Engineer: The target is a bacterial carrier domain-containing protein: MEQKIIGIILHEVSELNEQLDHKVAIENGENAGLYGLTGVLDSLGLVTLIVAVEQAIEDELGLAISLADERAMSQKNSPFRTIGTLADYIVKVSQEEA

The starting nanobody, numbered sequentially, is: QVQLQESGGGLVQPGGSLRLSCAASGSISSGDLLGWYRQAPGKQREPVAISLSEDNPAYAEPVKGRFTISRDNAQNKVYLQMNSLKPEDTAVYYCWLKRSRSSRQSWGQGTQVTVSS

Modelled complex:
Amino acid sequence: MEQKIIGIILHEVSELNEQLDHKVAIENGENAGLYGLTGVLDSLGLVTLIVAVEQAIEDELGLAISLADERAMSQKNSPFRTIGTLADYIVKVSQEEA
Amino acid sequence: QVQLQESGGGLVQPGGSLRLSCAASGSISSGDLLGWYRQAPGKQREPVAISLSEDNPAYAEPVKGRFTISRDNAQNKVYLQMNSLKPEDTAVYYCWLKRSRSSRQSWGQGTQVTVSS
Repeated sequence: MEQKIIGIILHEVSELNEQLDHKVAIENGENAGLYGLTGVLDSLGLVTLIVAVEQAIEDELGLAISLADERAMSQKNSPFRTIGTLADYIVKVSQEEA
Repeated sequence: QVQLQESGGGLVQPGGSLRLSCAASGSISSGDLLGWYRQAPGKQREPVAISLSEDNPAYAEPVKGRFTISRDNAQNKVYLQMNSLKPEDTAVYYCWLKRSRSSRQSWGQGTQVTVSS
């Protein structure tokens, strides 16, 4: 399940990169920085990605999850730091929603 | 399903201002994401401004300092104040809502903004 989630995130980041001046380094896989000190996304980029990932997870895996949470996005130690931490967070949220 | 209705679009000269309004048919919660997207002819719909909360807006880089998003949860409305408008701001502007704790998104029908001399 986690590998499928990582794949979905990579695809959505790849699509978002087409609109970004400073692209996410998707070649780094799950270590790619998204948000925060080592990430390239601002708040708008992050929320746009998260909403796309939520929809893709529902479409591909049948899981209805909610990741777009103002508190989570505002935290300095956000679960959205890398593709890997986002994938871990999605697994966690999917278990809590079940 | 919340219905969203935009108003306030129109034709304006470069440097001018417009204020877009969006009325929601249902209640807006403090945890809901509200915002504006735009689509220029031949381009993909892109985010412009999103209100993460009443005190936490996020803006696309080309509009920072020129556009201001605000929300009035009590009246179920969201606004976009657009100042110092440029021809590249010409697009159909869509009101957008994402419910907290749901993948569900709602879109308005769009309002045309044209910036031309």

Analyst: All structures and mutation effects here come from computational prediction, not measurement.

Engineer: What does L52Y+Y59A do in the binder's CDR2?

Analyst: L52 rests on target V47, while Y59 grazes target D42 and L44. Predicted affinity falls. Y52 also reaches target E70 and M73, so broader contact is not enough, though either mutation could be responsible.

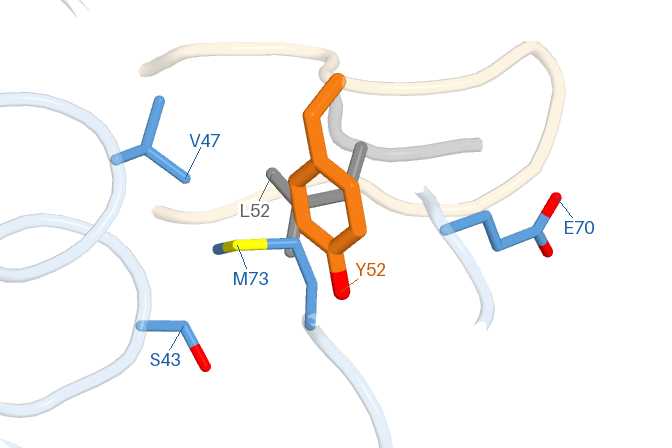
L52Y is shown with the old side chain gray, the new one orange, and target S43, V47, E70 and M73 blue. These views use one predicted model apiece and draw its polar contacts as dashes; only those that persist from model to model count as bonds in the text.

Engineer: And Y59L+K98E?

Analyst: Y59 is peripheral, whereas K98 in CDR3 forms a salt bridge with target E54. The predicted effect is negative. L59 stays peripheral, and E98 touches target V51 but sits near E54, where like charges probably repel.

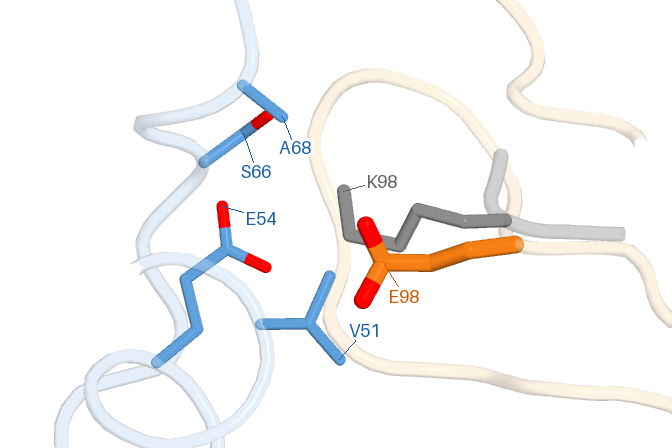
K98E appears with target V51, E54, S66 and A68.

Engineer: What about S100I+R101K in CDR3?

Analyst: S100 brushes target S66, while R101 has a backbone hydrogen bond to S66 and a salt bridge with target E97. Predicted binding is essentially unchanged. K101 has no stable partner, but new hydrogen bonds from I100 to S66 and binder Q105 to target Q55 may compensate.

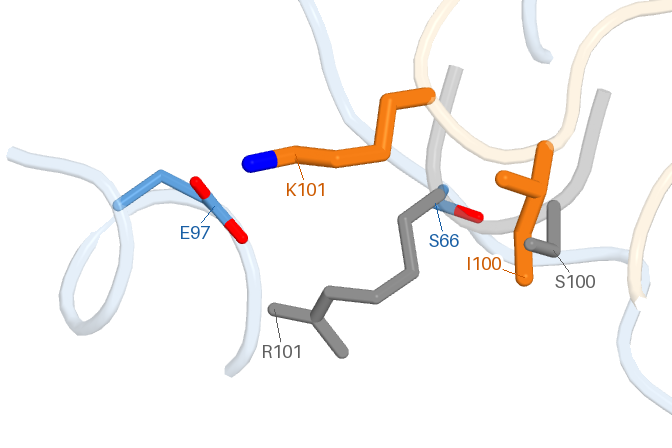
S100I+R101K is drawn with target S66 and E97.

Engineer: How does N56Q+K98Q fare?

Analyst: N56 in CDR2 hydrogen-bonds to target E70, and K98 pairs with target E54. This mutant is predicted to weaken binding. Q56 merely touches E70, and Q98 replaces the salt bridge with a hydrogen bond. Either loss could matter.

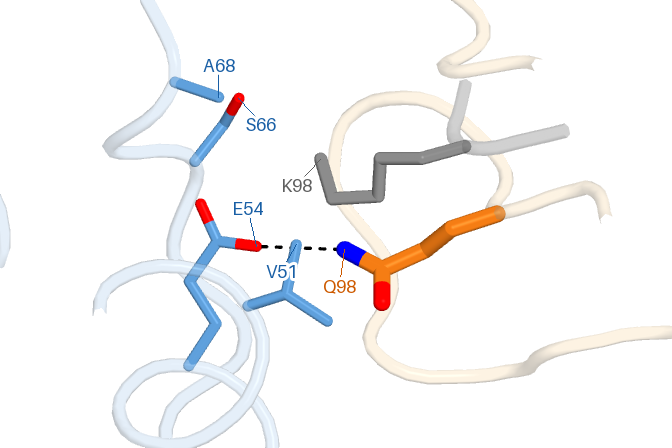
K98Q is shown with target V51, E54, S66 and A68.

Engineer: And N56S alone?

Analyst: This shortens the side chain bonded to target E70. Predicted affinity holds about level. Serine keeps the hydrogen bond, which may be why, and the starting design remains the baseline.

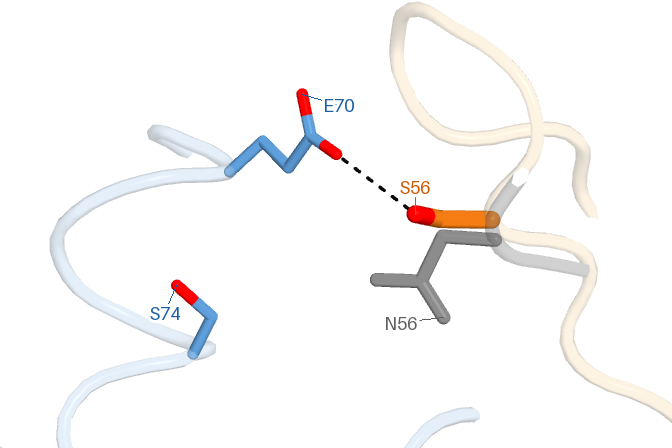
N56S appears with target E70 and S74.

Engineer: What happens with L33F+K98H?

Analyst: L33 in CDR1 only skims target V47 and A68, while K98 has its salt bridge to target E54. Predicted affinity rises, and this becomes the baseline. F33 lies against target V47, A68, D69, E70 and M73, while H98 touches target V51 and hydrogen-bonds to E54. Binder E61 also no longer sits near the like-charged target D42. The phenyl ring plausibly fills space that leucine leaves open, but neither mutation is tested alone.

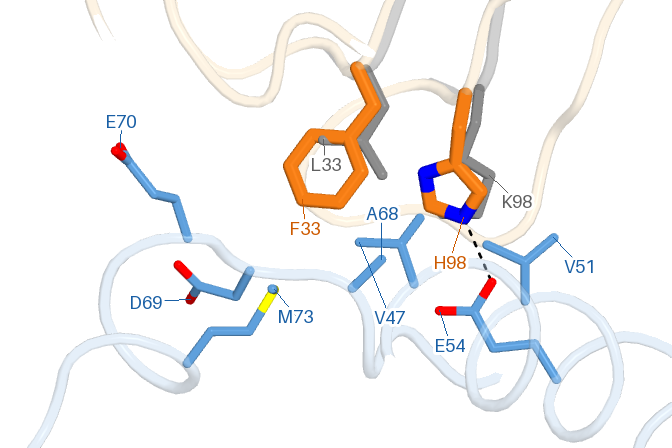
L33F+K98H is drawn with target V47, V51, E54, A68, D69, E70 and M73.

Engineer: What does L52F do on that baseline?

Analyst: L52 now leans on target E70. The mutation is computed to be unfavorable. F52 meets target S43, V47 and M73, but binder N56 loses E70 and binder Q105 loses target V51. Despite a new hydrogen bond from binder Y37 to target T48, a rigid ring here may displace useful neighbors.

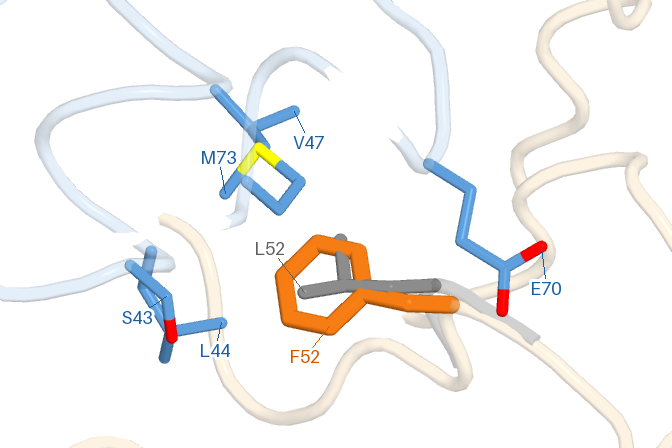
L52F is shown with target S43, L44, V47, E70 and M73.

Engineer: And L52M?

Analyst: Replacing the same leucine beside target E70 leaves predicted binding about the same, so L52 stays. Methionine keeps E70 and adds target S43, V47 and M73. Its flexibility may let it fit, but the extra contacts bring no evident benefit.

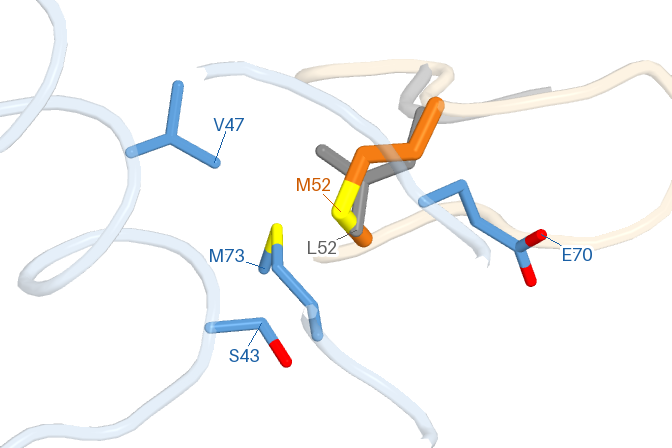
L52M appears with target S43, V47, E70 and M73.

Engineer: What about S100F in CDR3?

Analyst: S100 has no consistent partner in this baseline. The predicted effect is positive, and the mutation is carried forward. F100 settles against target D69, suggesting that the ring covers surface serine cannot reach.

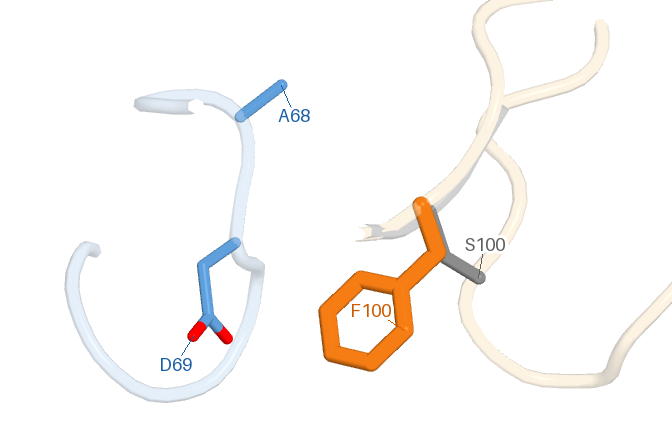
S100F is drawn with target A68 and D69.

Engineer: How does L52S+S103R compare?

Analyst: L52 touches target E70, and S103 in CDR3 hydrogen-bonds to target E58. Predicted binding is reduced. R103 forms a salt bridge with E58 and lies along target E54, A64, I65 and S66. Binder S52 and S53 bond to E70, while N56 lets go. Losing leucine's bulk or accommodating arginine may outweigh the gains.

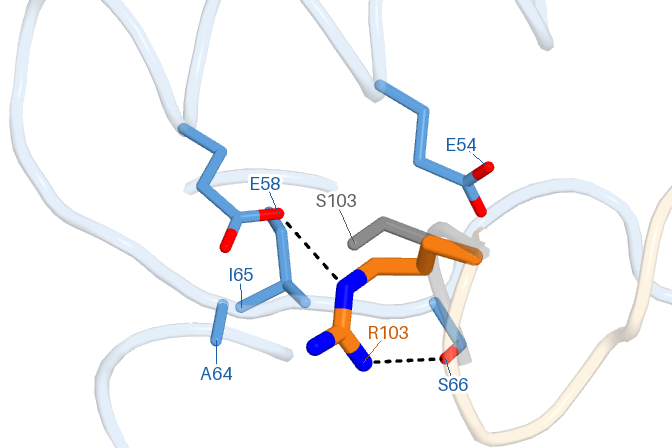
S103R is shown with target E54, E58, A64, I65 and S66.

Engineer: And S53P in CDR2?

Analyst: S53 sits against target E70. Proline is predicted to weaken binding. It keeps that contact, and the binder's own E54 gains a backbone hydrogen bond to E70, but binder N56 loses its packing there. Proline's constrained backbone may distort the loop.

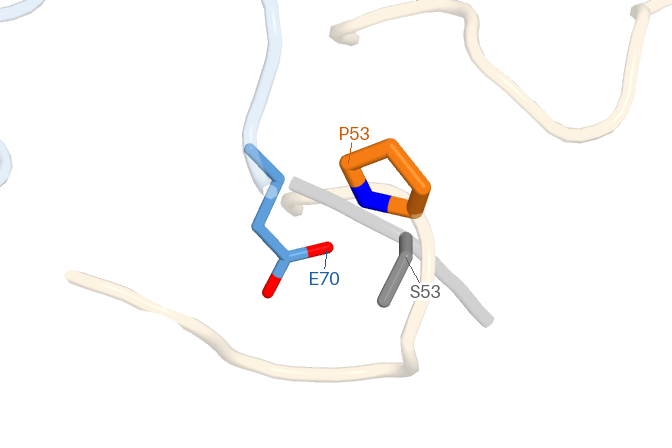
S53P appears with target E70.

Engineer: What comes of A58V+Y59L?

Analyst: In CDR2, A58 rests on target L44, which Y59 only grazes. The predicted effect is neutral, so the baseline stands. V58 adds target S43, L59 remains marginal, and binder H98 loses target V51. A little more bulk at 58 seems tolerable.

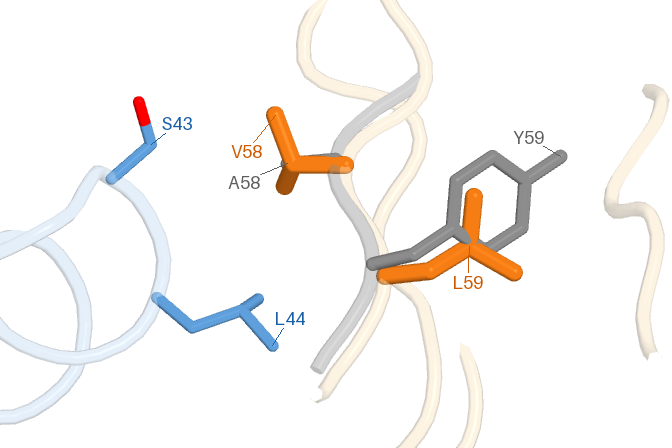
A58V+Y59L is drawn with target S43 and L44.

Engineer: What does F33Y do?

Analyst: F33 contacts target V47, A68, D69, E70 and M73. Predicted affinity falls sharply. Y33 retains only V47 and A68, and binder N56 loses its hydrogen bond to E70. The added hydroxyl probably cannot fit this snug site without moving the ring.

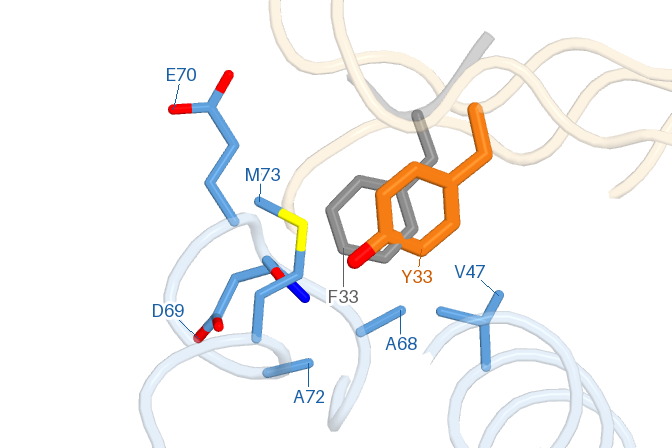
F33Y is shown with target V47, A68, D69, E70 and M73.

Engineer: And I50Y+S103V?

Analyst: I50 in CDR2 lies on target L44 and V47, and S103 bonds to target E58. Predicted binding is improved, making this the baseline. Y50 preserves the packing and adds a hydrogen bond to target T48. V103 trades its bond for contact with target E54, A64 and I65. Elsewhere, binder S53 bonds to target E70, while binder R101 releases target S66. The tyrosine hydroxyl and valine's nonpolar surface could each help, but their contributions cannot be separated.

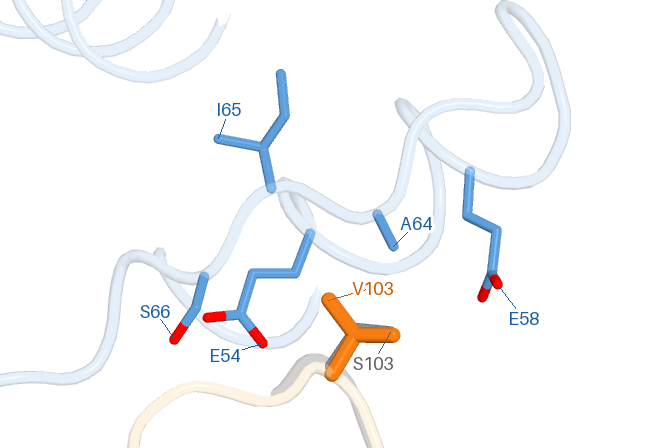
S103V appears with target E54, E58, A64, I65 and S66.

Engineer: How about N56D?

Analyst: N56 touches and hydrogen-bonds to target E70. Predicted affinity hardly moves, and N56 is retained. D56 puts a negative charge near E70, and binder S53 loses its bond there, so the contacts do not explain this tolerance.

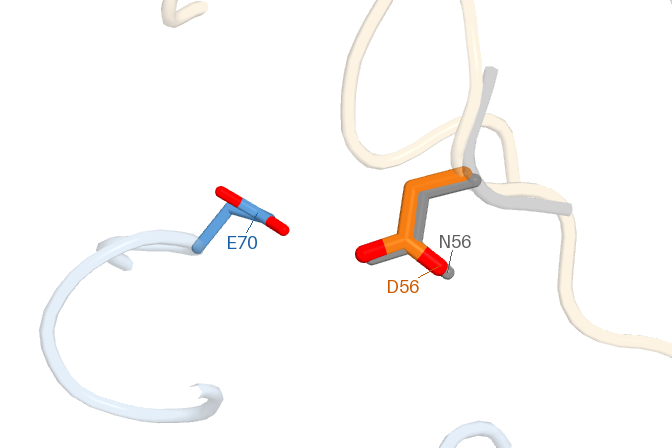
N56D is drawn with target E70.

Engineer: What happens with N56S+S102D?

Analyst: N56 bonds to target E70, and S102 in CDR3 has a backbone hydrogen bond to target S66. The pair is computed to be unfavorable. Both bonds survive, but binder S53 loses its E70 bond and H98 its packing against target E54. Since N56S is neutral on an earlier baseline, suspicion falls on D102, whose charge may suit this acidic surface poorly.

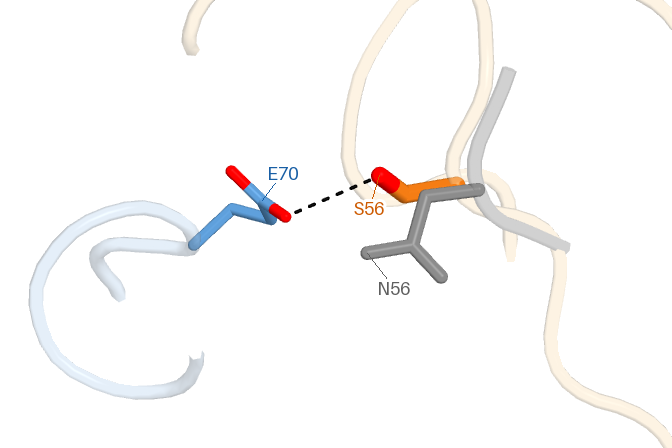
N56S is shown with target E70.

Engineer: And A58W+S102R?

Analyst: A58 sits against target S43 and L44, and S102 bonds to target S66. The predicted effect is strongly negative. R102 keeps the backbone bond and W58 adds a hydrogen bond to target D42, but the binder shifts. Its F33 loses target E70 and M73, and its Q44 loses target Q19. Tryptophan may pry the interface out of position, although arginine could contribute.

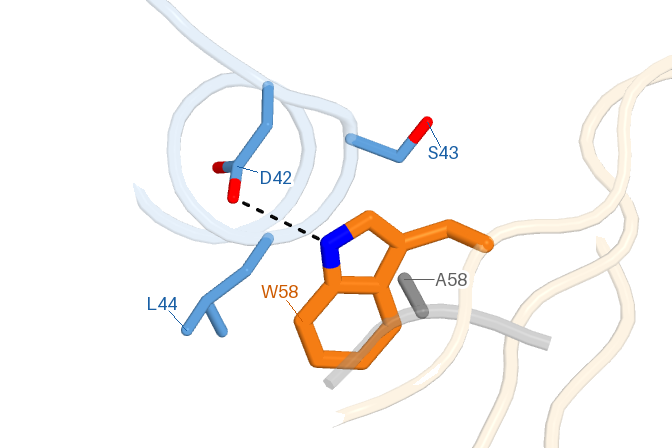
A58W appears with target D42, S43 and L44.

Engineer: What about S53K+F100W?

Analyst: S53 hydrogen-bonds to target E70, and F100 covers target D69. Predicted binding is greatly reduced. K53 touches E70 without a hydrogen bond or salt bridge, while W100 leaves D69 and only brushes target A68 and R71. Either replacement may be too large for its site.

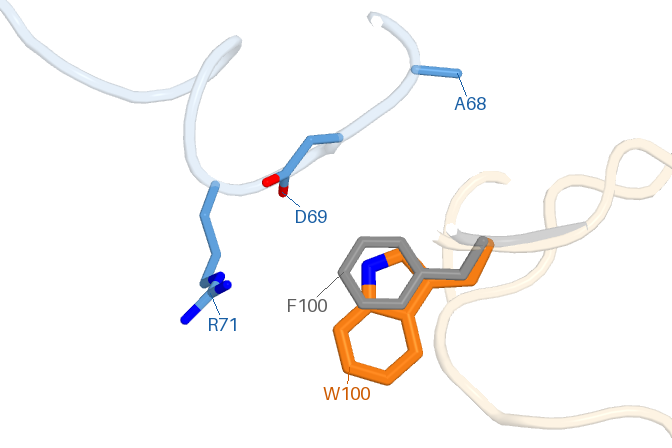
F100W is drawn with target A68, D69 and R71.

Engineer: Which design is best overall?

Analyst: L33F+I50Y+K98H+S100F+S103V, whose predicted binding is much improved over the start, with a confidently modelled interface: QVQLQESGGGLVQPGGSLRLSCAASGSISSGDFLGWYRQAPGKQREPVAYSLSEDNPAYAEPVKGRFTISRDNAQNKVYLQMNSLKPEDTAVYYCWLHRFRSVRQSWGQGTQVTVSS

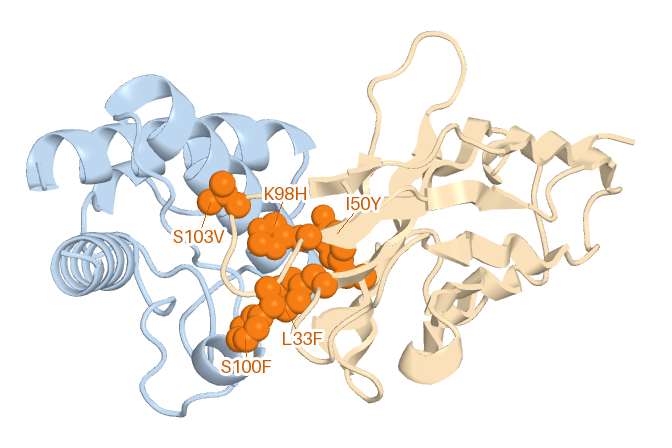
The final complex shows the target in pale blue and the binder in pale orange, with mutated side chains as orange spheres.

Engineer: So what does this target want from a binder?

Analyst: The predictions favor closely fitted nonpolar packing, with hydrogen bonds to the surrounding acids. That means phenylalanine at binder position 33, against target V47, A68 and M73, and at 100, against target D69. They also favor Y50 by target L44 and T48, H98 by target E54, and V103 by target A64 and I65, though each arrives with another mutation.

In CDR2, they favor leucine or methionine at 52, small polar residues at 53 and 56 facing target E70, and a small side chain at 58. Unmutated binder residues complete the modelled interface: P47 and A60 on target L44, W96 and Q105 on target V51, Q44 with target Q19, and K64 with target D42.

The predictions argue against tyrosine at 33, an aromatic ring at 52 and proline at 53. Paired mutations also cast doubt on acids at 98 or 102, lysine at 53 and tryptophan at 58 or 100. Extra contacts alone do not reliably raise predicted affinity, especially when they displace existing ones.